The target is a fungal killer toxin Kp4 domain-containing protein: MKTTLLLATAFLSGLGAAEVPAEKDVLRNCTPKLLYCGQVLLRIGNYFNQINDALRASGQPTDQGHINNGLFYCTGGSNGEIKFQTYCGGGCVDGGGGNSDHC

The starting design is a 93-residue minibinder: GLKSLSKKDLEKFFGGPNNKVLKALVEIAQKAVKENGNAEEALKAIKAGMQKYFDEDLKKDPEVKSEKERRARVKNAVENYGIQLDAFLKAAQ

This is the structural model for those sequences.
Amino acid sequence: MKTTLLLATAFLSGLGAAEVPAEKDVLRNCTPKLLYCGQVLLRIGNYFNQINDALRASGQPTDQGHINNGLFYCTGGSNGEIKFQTYCGGGCVDGGGGNSDHC
Amino acid sequence: GLKSLSKKDLEKFFGGPNNKVLKALVEIAQKAVKENGNAEEALKAIKAGMQKYFDEDLKKDPEVKSEKERRARVKNAVENYGIQLDAFLKAAQ
């Protein structure tokens, strides 16, 4: 498959695989022991599936509102694993770099 | 149809406009559903708007250390927010 679409994103980039695989290698895991809003996790790393799994494991709905406004505890591990802590019905607040998020 | 989706409907889908990111996504989606009568076109417009939004937003993020990381995070964010939008827009069409 040619990467004309990927040319718009950087020419698959003349070099081939090295540049494309690097996209996933530069995404980030959450920092262990911090709390994260789901919407923050969605912006830092490959968290859509992990968030959905954490919600389901806790018997929570998996609609976009629960995804974005769930508050998740980062347990760490090789994949930056998370557990659902609570749903922020009034909205989840980004606490800033180095700080836990909160309801 | 899509053009009858209100700002409040979109706020409910995204979980409210409680922060800058979710507020921006609601505004992007509102414009797209007003301008496009079918789910496929609206989704394309929303993804284009999100691409532009996250391109600008992540240029300002001091935690982002390289252009490669920034592009990866933009692509990742657009994909993450796009996953449930397709079904939502088709249901509202």

The site combines helices and loops. Target Leu42, Ile44 and Phe48 offer nonpolar surface, Glu23, Arg28 and Arg43 carry charge, and a largely polar stretch runs from Thr62 to Asn69. The binder meets them with four helices and connecting loops. All structures and binding effects described here are computed, not measured.

## Design 1: positions 22 and 54

Glutamate in place of Leu22 and aspartate in place of Phe54 bring a large predicted loss of affinity. The original residues, in helices 2 and 3, rest against target Asn68 and Arg43; the variant has no reliable pose. Losing nonpolar packing may be the cause, but neither swap is isolated. The starting design remains the current lead.

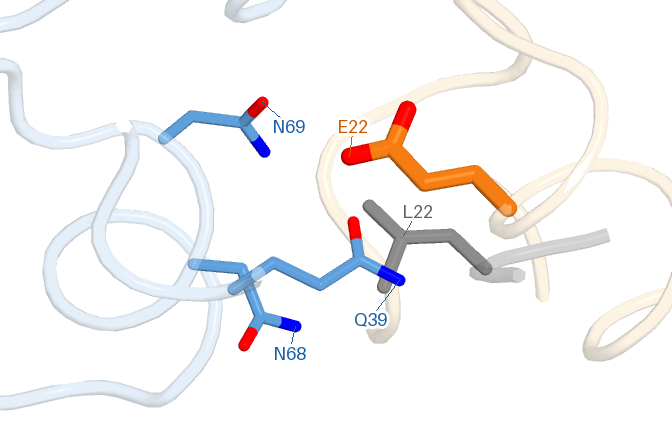
Glutamate in place of Leu22 with target Gln39, Asn68 and Asn69, the old side chain gray, the new orange and the target's residues blue. Each close-up shows one of several predicted models, with close polar atoms joined by dashes; a bond that most other predictions lack is treated as absent in the text.

## Design 2: position 75

With arginine in place of Lys75, predicted affinity falls sharply. This helix 4 lysine forms a salt bridge with target Glu23. Arginine keeps the charge, yet the binder cannot be placed with confidence, which the contacts do not explain.

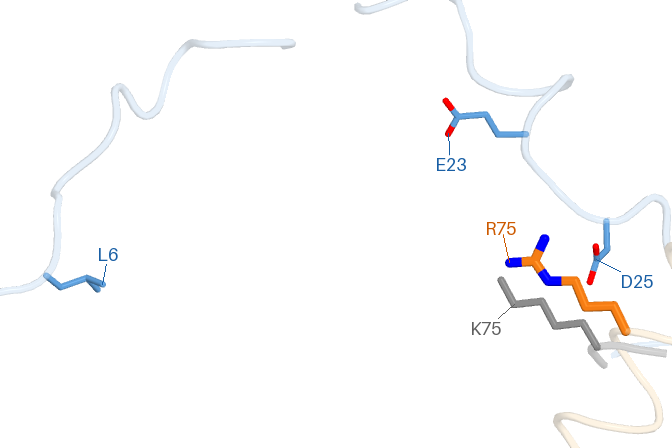
Arginine in place of Lys75, with target Glu23 and Asp25.

## Design 3: position 68

Methionine in place of Lys68 is expected to reduce affinity greatly. The lysine, in helix 4, lies against target Ala22, and the variant's binding mode is uncertain. That modest contact offers no clear reason.

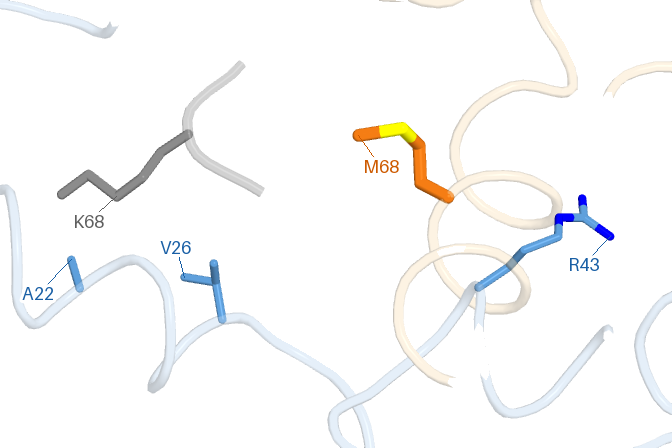
Methionine in place of Lys68, overlaid on the earlier pose, with target Ala22 and Val26.

## Design 4: positions 21 and 81

Tyrosine in place of Val21 and serine in place of Tyr81 give a large predicted loss. Val21 in helix 2 touches target Arg43, and Tyr81 in helix 4 touches target Leu42. No dependable pose remains; added bulk at one position or a missing ring at the other could be responsible.

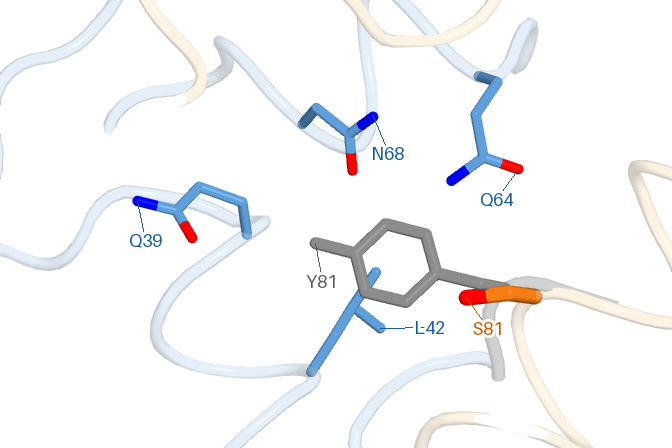
Serine in place of Tyr81, overlaid on the earlier pose, with target Gln39, Leu42, Gln64 and Asn68.

## Design 5: position 83

With lysine in place of Ile83, predicted affinity falls steeply. The helix 4 isoleucine sits against target Phe48, whereas the variant has no settled placement. A charged group is probably a poor partner for this nonpolar patch.

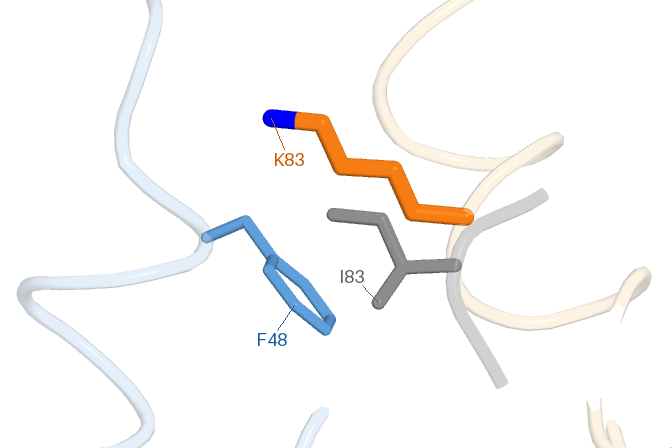
Lysine in place of Ile83, with target Phe48.

## Design 6: position 69

Tyrosine in place of Glu69 produces a large predicted loss. The new helix 4 residue still touches target Val26 but cannot form the salt bridge to target Arg28, a likely cost. Binder Glu63 also loses its backbone hydrogen bond to Arg28, and binder Lys68 leaves target Ala22.

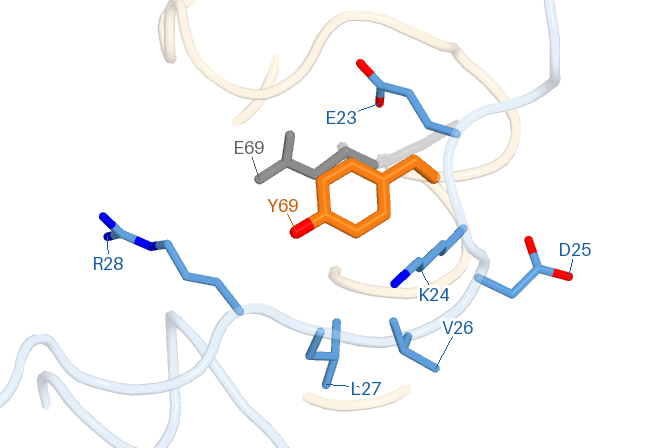
Tyrosine in place of Glu69, with target Val26 and Arg28.

## Design 7: position 18

Tyrosine in place of Asn18 is expected to enhance affinity. This loop asparagine hydrogen-bonds to the backbone of target Gly90 and touches Gly91; tyrosine gives up the bond and lies against both. Glycines leave their backbone exposed, which plausibly suits a flat ring. Although binder Val21, Glu63 and Lys68 lose contacts, this design becomes the current lead.

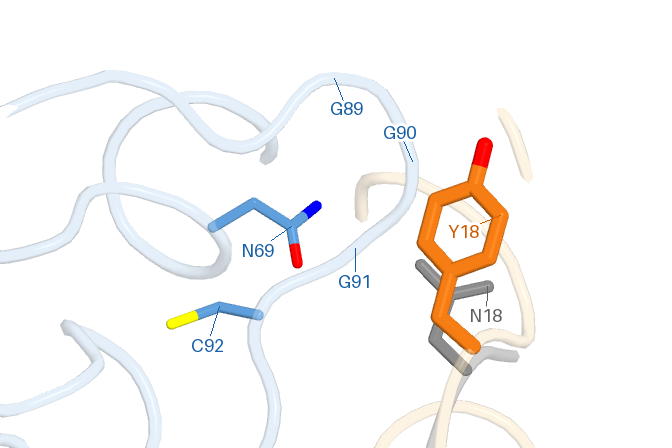
Tyrosine in place of Asn18, with target Gly89, Gly90 and Gly91.

## Design 8: position 13

With valine in place of Phe13, predicted affinity falls far below that of the current lead. The helix 1 ring rests on target Gln64, and the variant cannot be positioned reliably. Valine may be too short to supply that surface.

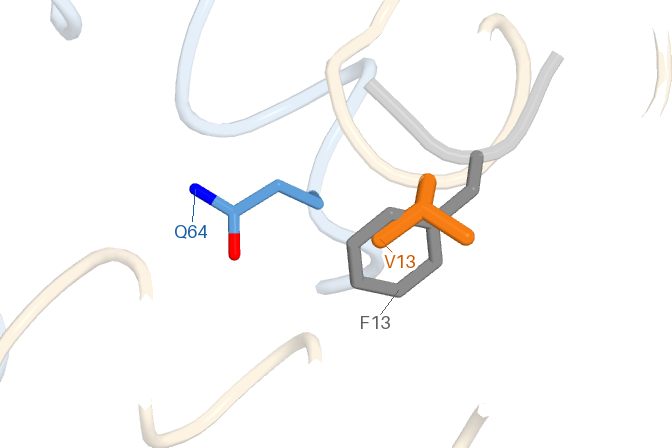
Valine in place of Phe13, overlaid on the earlier pose, with target Gln64.

## Design 9: position 80

Isoleucine in place of Asn80 brings a large predicted loss. This helix 4 asparagine both touches target Leu42 and hydrogen-bonds to its backbone. An isoleucine side chain cannot make such a bond, perhaps explaining why no convincing pose emerges.

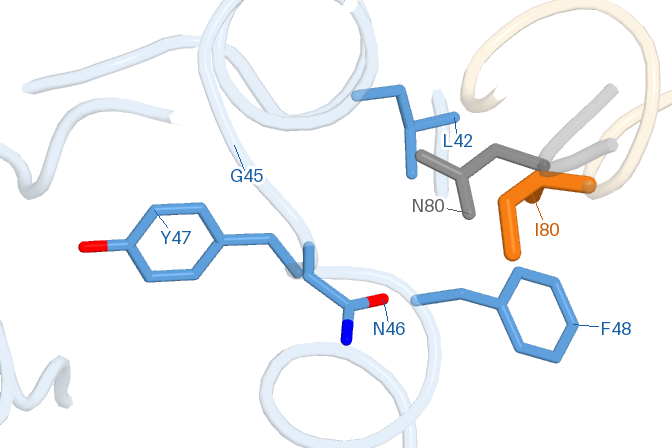
Isoleucine in place of Asn80, overlaid on the earlier pose, with target Leu42, Gly45 and Asn46.

## Design 10: position 72

Tryptophan in place of Ala72 is expected to reduce affinity. In helix 4 of the current lead, alanine touches target Val26. Tryptophan reaches target Glu23 and Leu27 as well, but binder Glu69 loses contact with Val26. The ring may crowd its neighbors, so broader contact need not mean better fit.

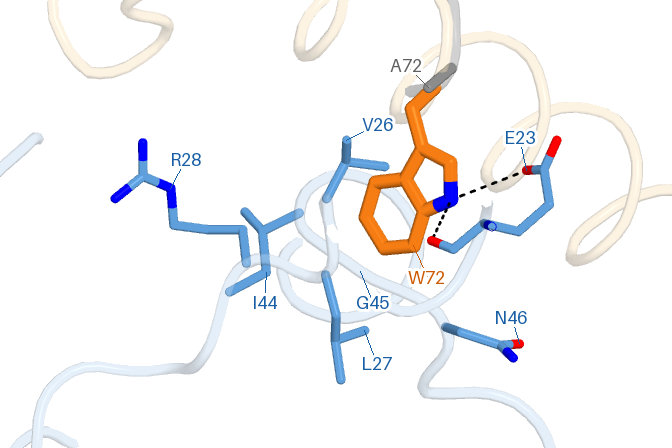
Tryptophan in place of Ala72, with target Glu23, Val26 and Leu27.

## Design 11: position 18

With aspartate in place of Tyr18, predicted affinity falls sharply. The loop loses the ring that covers target Gly90 and Gly91, and the pose becomes uncertain. A small, strongly hydrated carboxylate is probably ill suited to that surface.

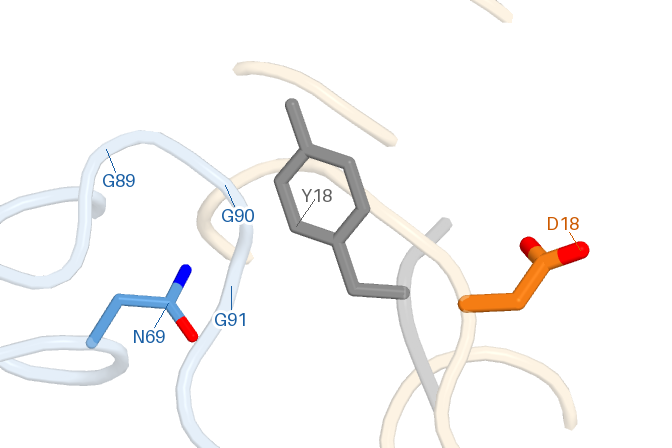
Aspartate in place of Tyr18, with target Gly90 and Gly91.

## Design 12: position 13

Glutamine in place of Phe13 gives a large predicted loss. A hydrogen bond to target Gln64 replaces the ring's packing, while binder Gln84 gains contact with Gln64 and loses its bond to the backbone of target Thr62. Together with the valine result, this suggests that the position needs a broad nonpolar face.

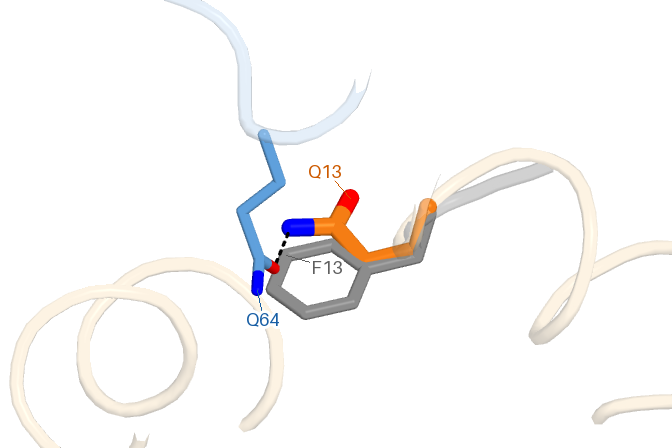
Glutamine in place of Phe13, with target Gln64.

## Design 13: position 18

Alanine in place of Tyr18 is expected to reduce affinity greatly. Without the ring over target Gly90 and Gly91, the binder again lacks a reliable placement. Since alanine is neutral, lost packing seems a better common explanation than aspartate's charge.

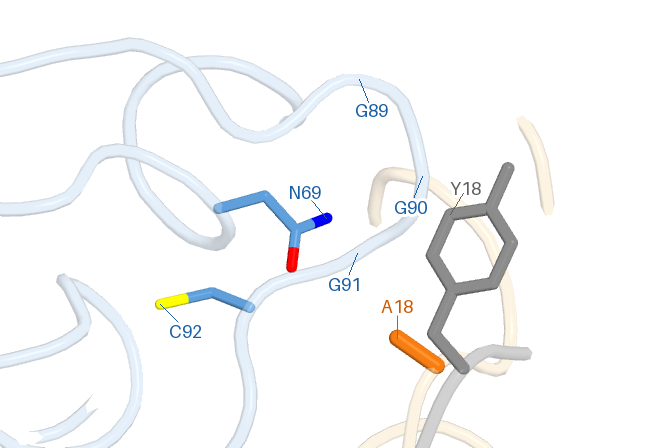
Alanine in place of Tyr18, with target Gly90 and Gly91.

## Design 14: positions 77 and 83

With arginine in place of Ala77 and leucine in place of Ile83, predicted affinity falls steeply. In helix 4, Ala77 grazes target Leu42 and Ile83 meets target Phe48. The variant adopts a different pose in which neither new residue keeps a steady contact, and their effects cannot be separated.

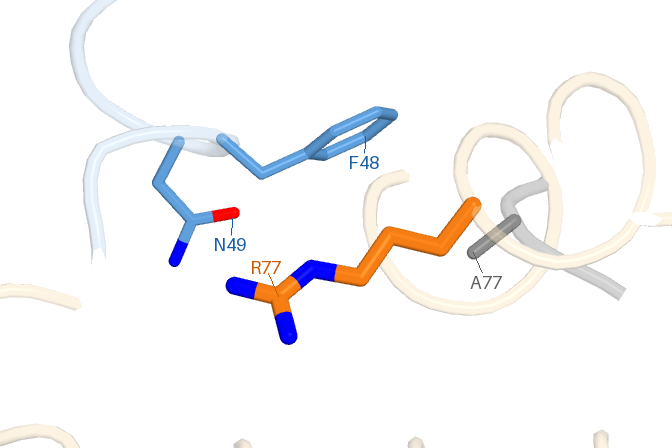
Arginine in place of Ala77, the old binder overlaid on the new pose, with target Phe48 and Asn49.

## Design 15: positions 65 and 84

Tryptophan in place of Lys65 and aspartate in place of Gln84 bring a large predicted loss. Loop residue Lys65 has no lasting target contact, whereas Gln84 in helix 4 touches target Phe48 and hydrogen-bonds to the backbone of Thr62 and Gln64. The variant's pose is unresolved. Aspartate may be unable to replace those bonds, though tryptophan could also contribute.

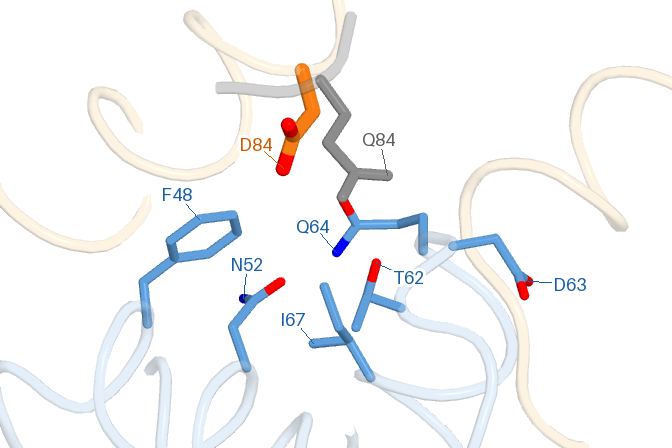
Aspartate in place of Gln84, overlaid on the earlier pose, with target Phe48, Thr62 and Gln64.

## Design 16: position 54

Glutamine in place of Phe54 is expected to reduce affinity severely. The helix 3 ring lies against target Arg43, and no trustworthy pose survives its removal. Aromatic faces pair well with arginine, an interaction that glutamine, like aspartate earlier, presumably cannot reproduce.

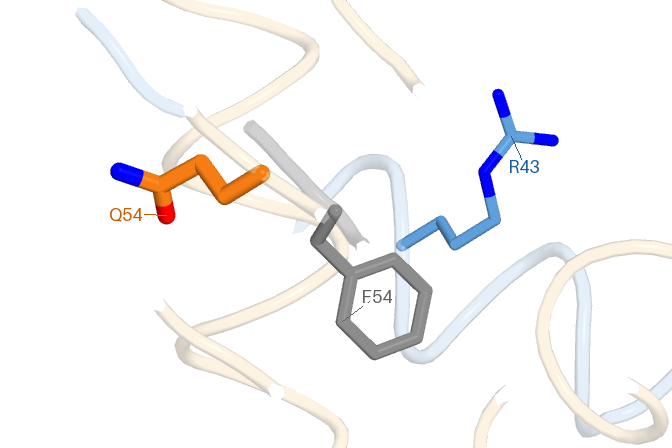
Glutamine in place of Phe54, overlaid on the earlier pose, with target Arg43.

## Design 17: position 15

With asparagine in place of Gly15, predicted affinity falls a long way. The glycine backbone hydrogen-bonds to target Asn69; the variant has no well-defined binding mode. This loop may need glycine's flexibility or lack room for a side chain.

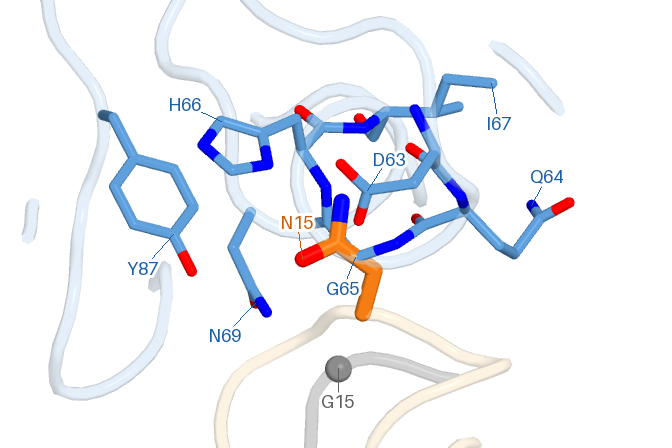
Asparagine in place of Gly15, overlaid on the earlier pose, with target Gly65 and Asn69.

## Design 18: positions 21 and 87

Methionine in place of Val21 and proline in place of Ala87 give a predicted gain. In helix 2, valine only brushes target Gln39, while the longer methionine settles against it. Neither residue at position 87, in helix 4, steadily contacts the target.

Binder Asn19 gains a hydrogen bond to Gln39. Binder Tyr81 leaves Gln39 to touch target Gln64 and hydrogen-bond to target Asn68, which binder Leu22 no longer touches. Neither swap can be credited alone, and both pass into the current lead.

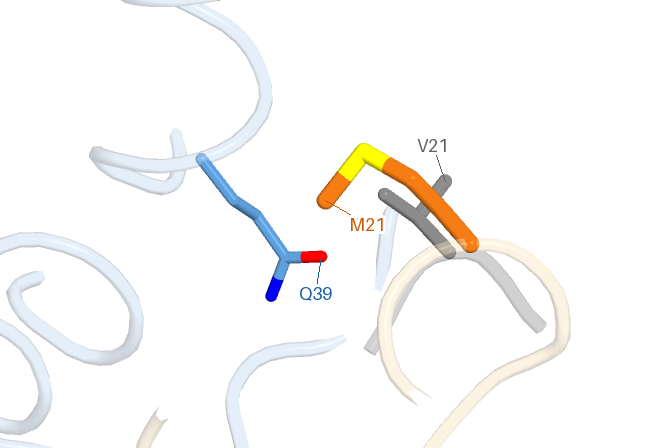
Methionine in place of Val21, with target Gln39.

## Design 19: position 77

With leucine in place of Ala77, predicted affinity rises. The helix 4 alanine scarcely reaches target Leu42 and Arg43, whereas leucine packs against both, probably filling a gap with nonpolar surface. Binder Asn80 trades its bond to the Leu42 backbone for one to target Asn46 and contact with Phe48, while binder Asn76 loses contacts with target Leu27 and Gly45. The swap is kept.

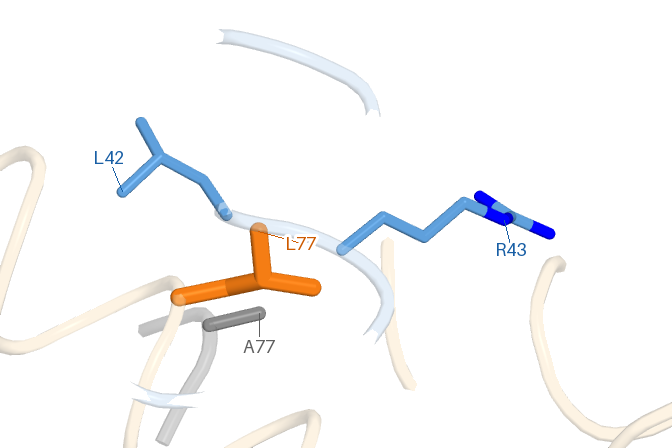
Leucine in place of Ala77, with target Leu42 and Arg43.

## What the target asks of a binder

The best design carries Tyr18, Met21, Leu77 and Pro87, with a confidently modelled interface and a large predicted gain over the start: GLKSLSKKDLEKFFGGPYNKMLKALVEIAQKAVKENGNAEEALKAIKAGMQKYFDEDLKKDPEVKSEKERRARVKNLVENYGIQLDPFLKAAQ

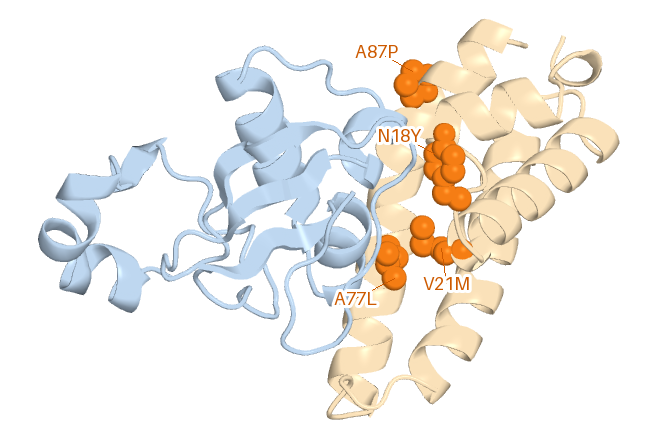
The final complex, with the target pale blue, the binder pale orange and the changed side chains as orange spheres.

The predictions favor aromatic rings at binder positions 13, 18 and 54, facing target Gln64, the Gly90–Gly91 loop and Arg43, respectively. They favor aliphatic side chains at 77, against target Leu42 and Arg43, and at 83, against Phe48. Methionine at 21 is supported only together with Pro87.

The preferred polar framework keeps binder Glu69 paired with target Arg28, a hydrogen-bonding asparagine at 80 and glycine at 15. Binder Tyr81 and Gln84 combine packing with hydrogen bonds, though neither is tested alone. Lys68 and Lys75 are best retained, for reasons the final contacts leave unclear.

The predictions disfavor small or polar replacements for the rings, positive charge at 83 and tryptophan's bulk at 72. Added surface appears to help where it covers exposed backbone or closes a gap while leaving the main anchors in place.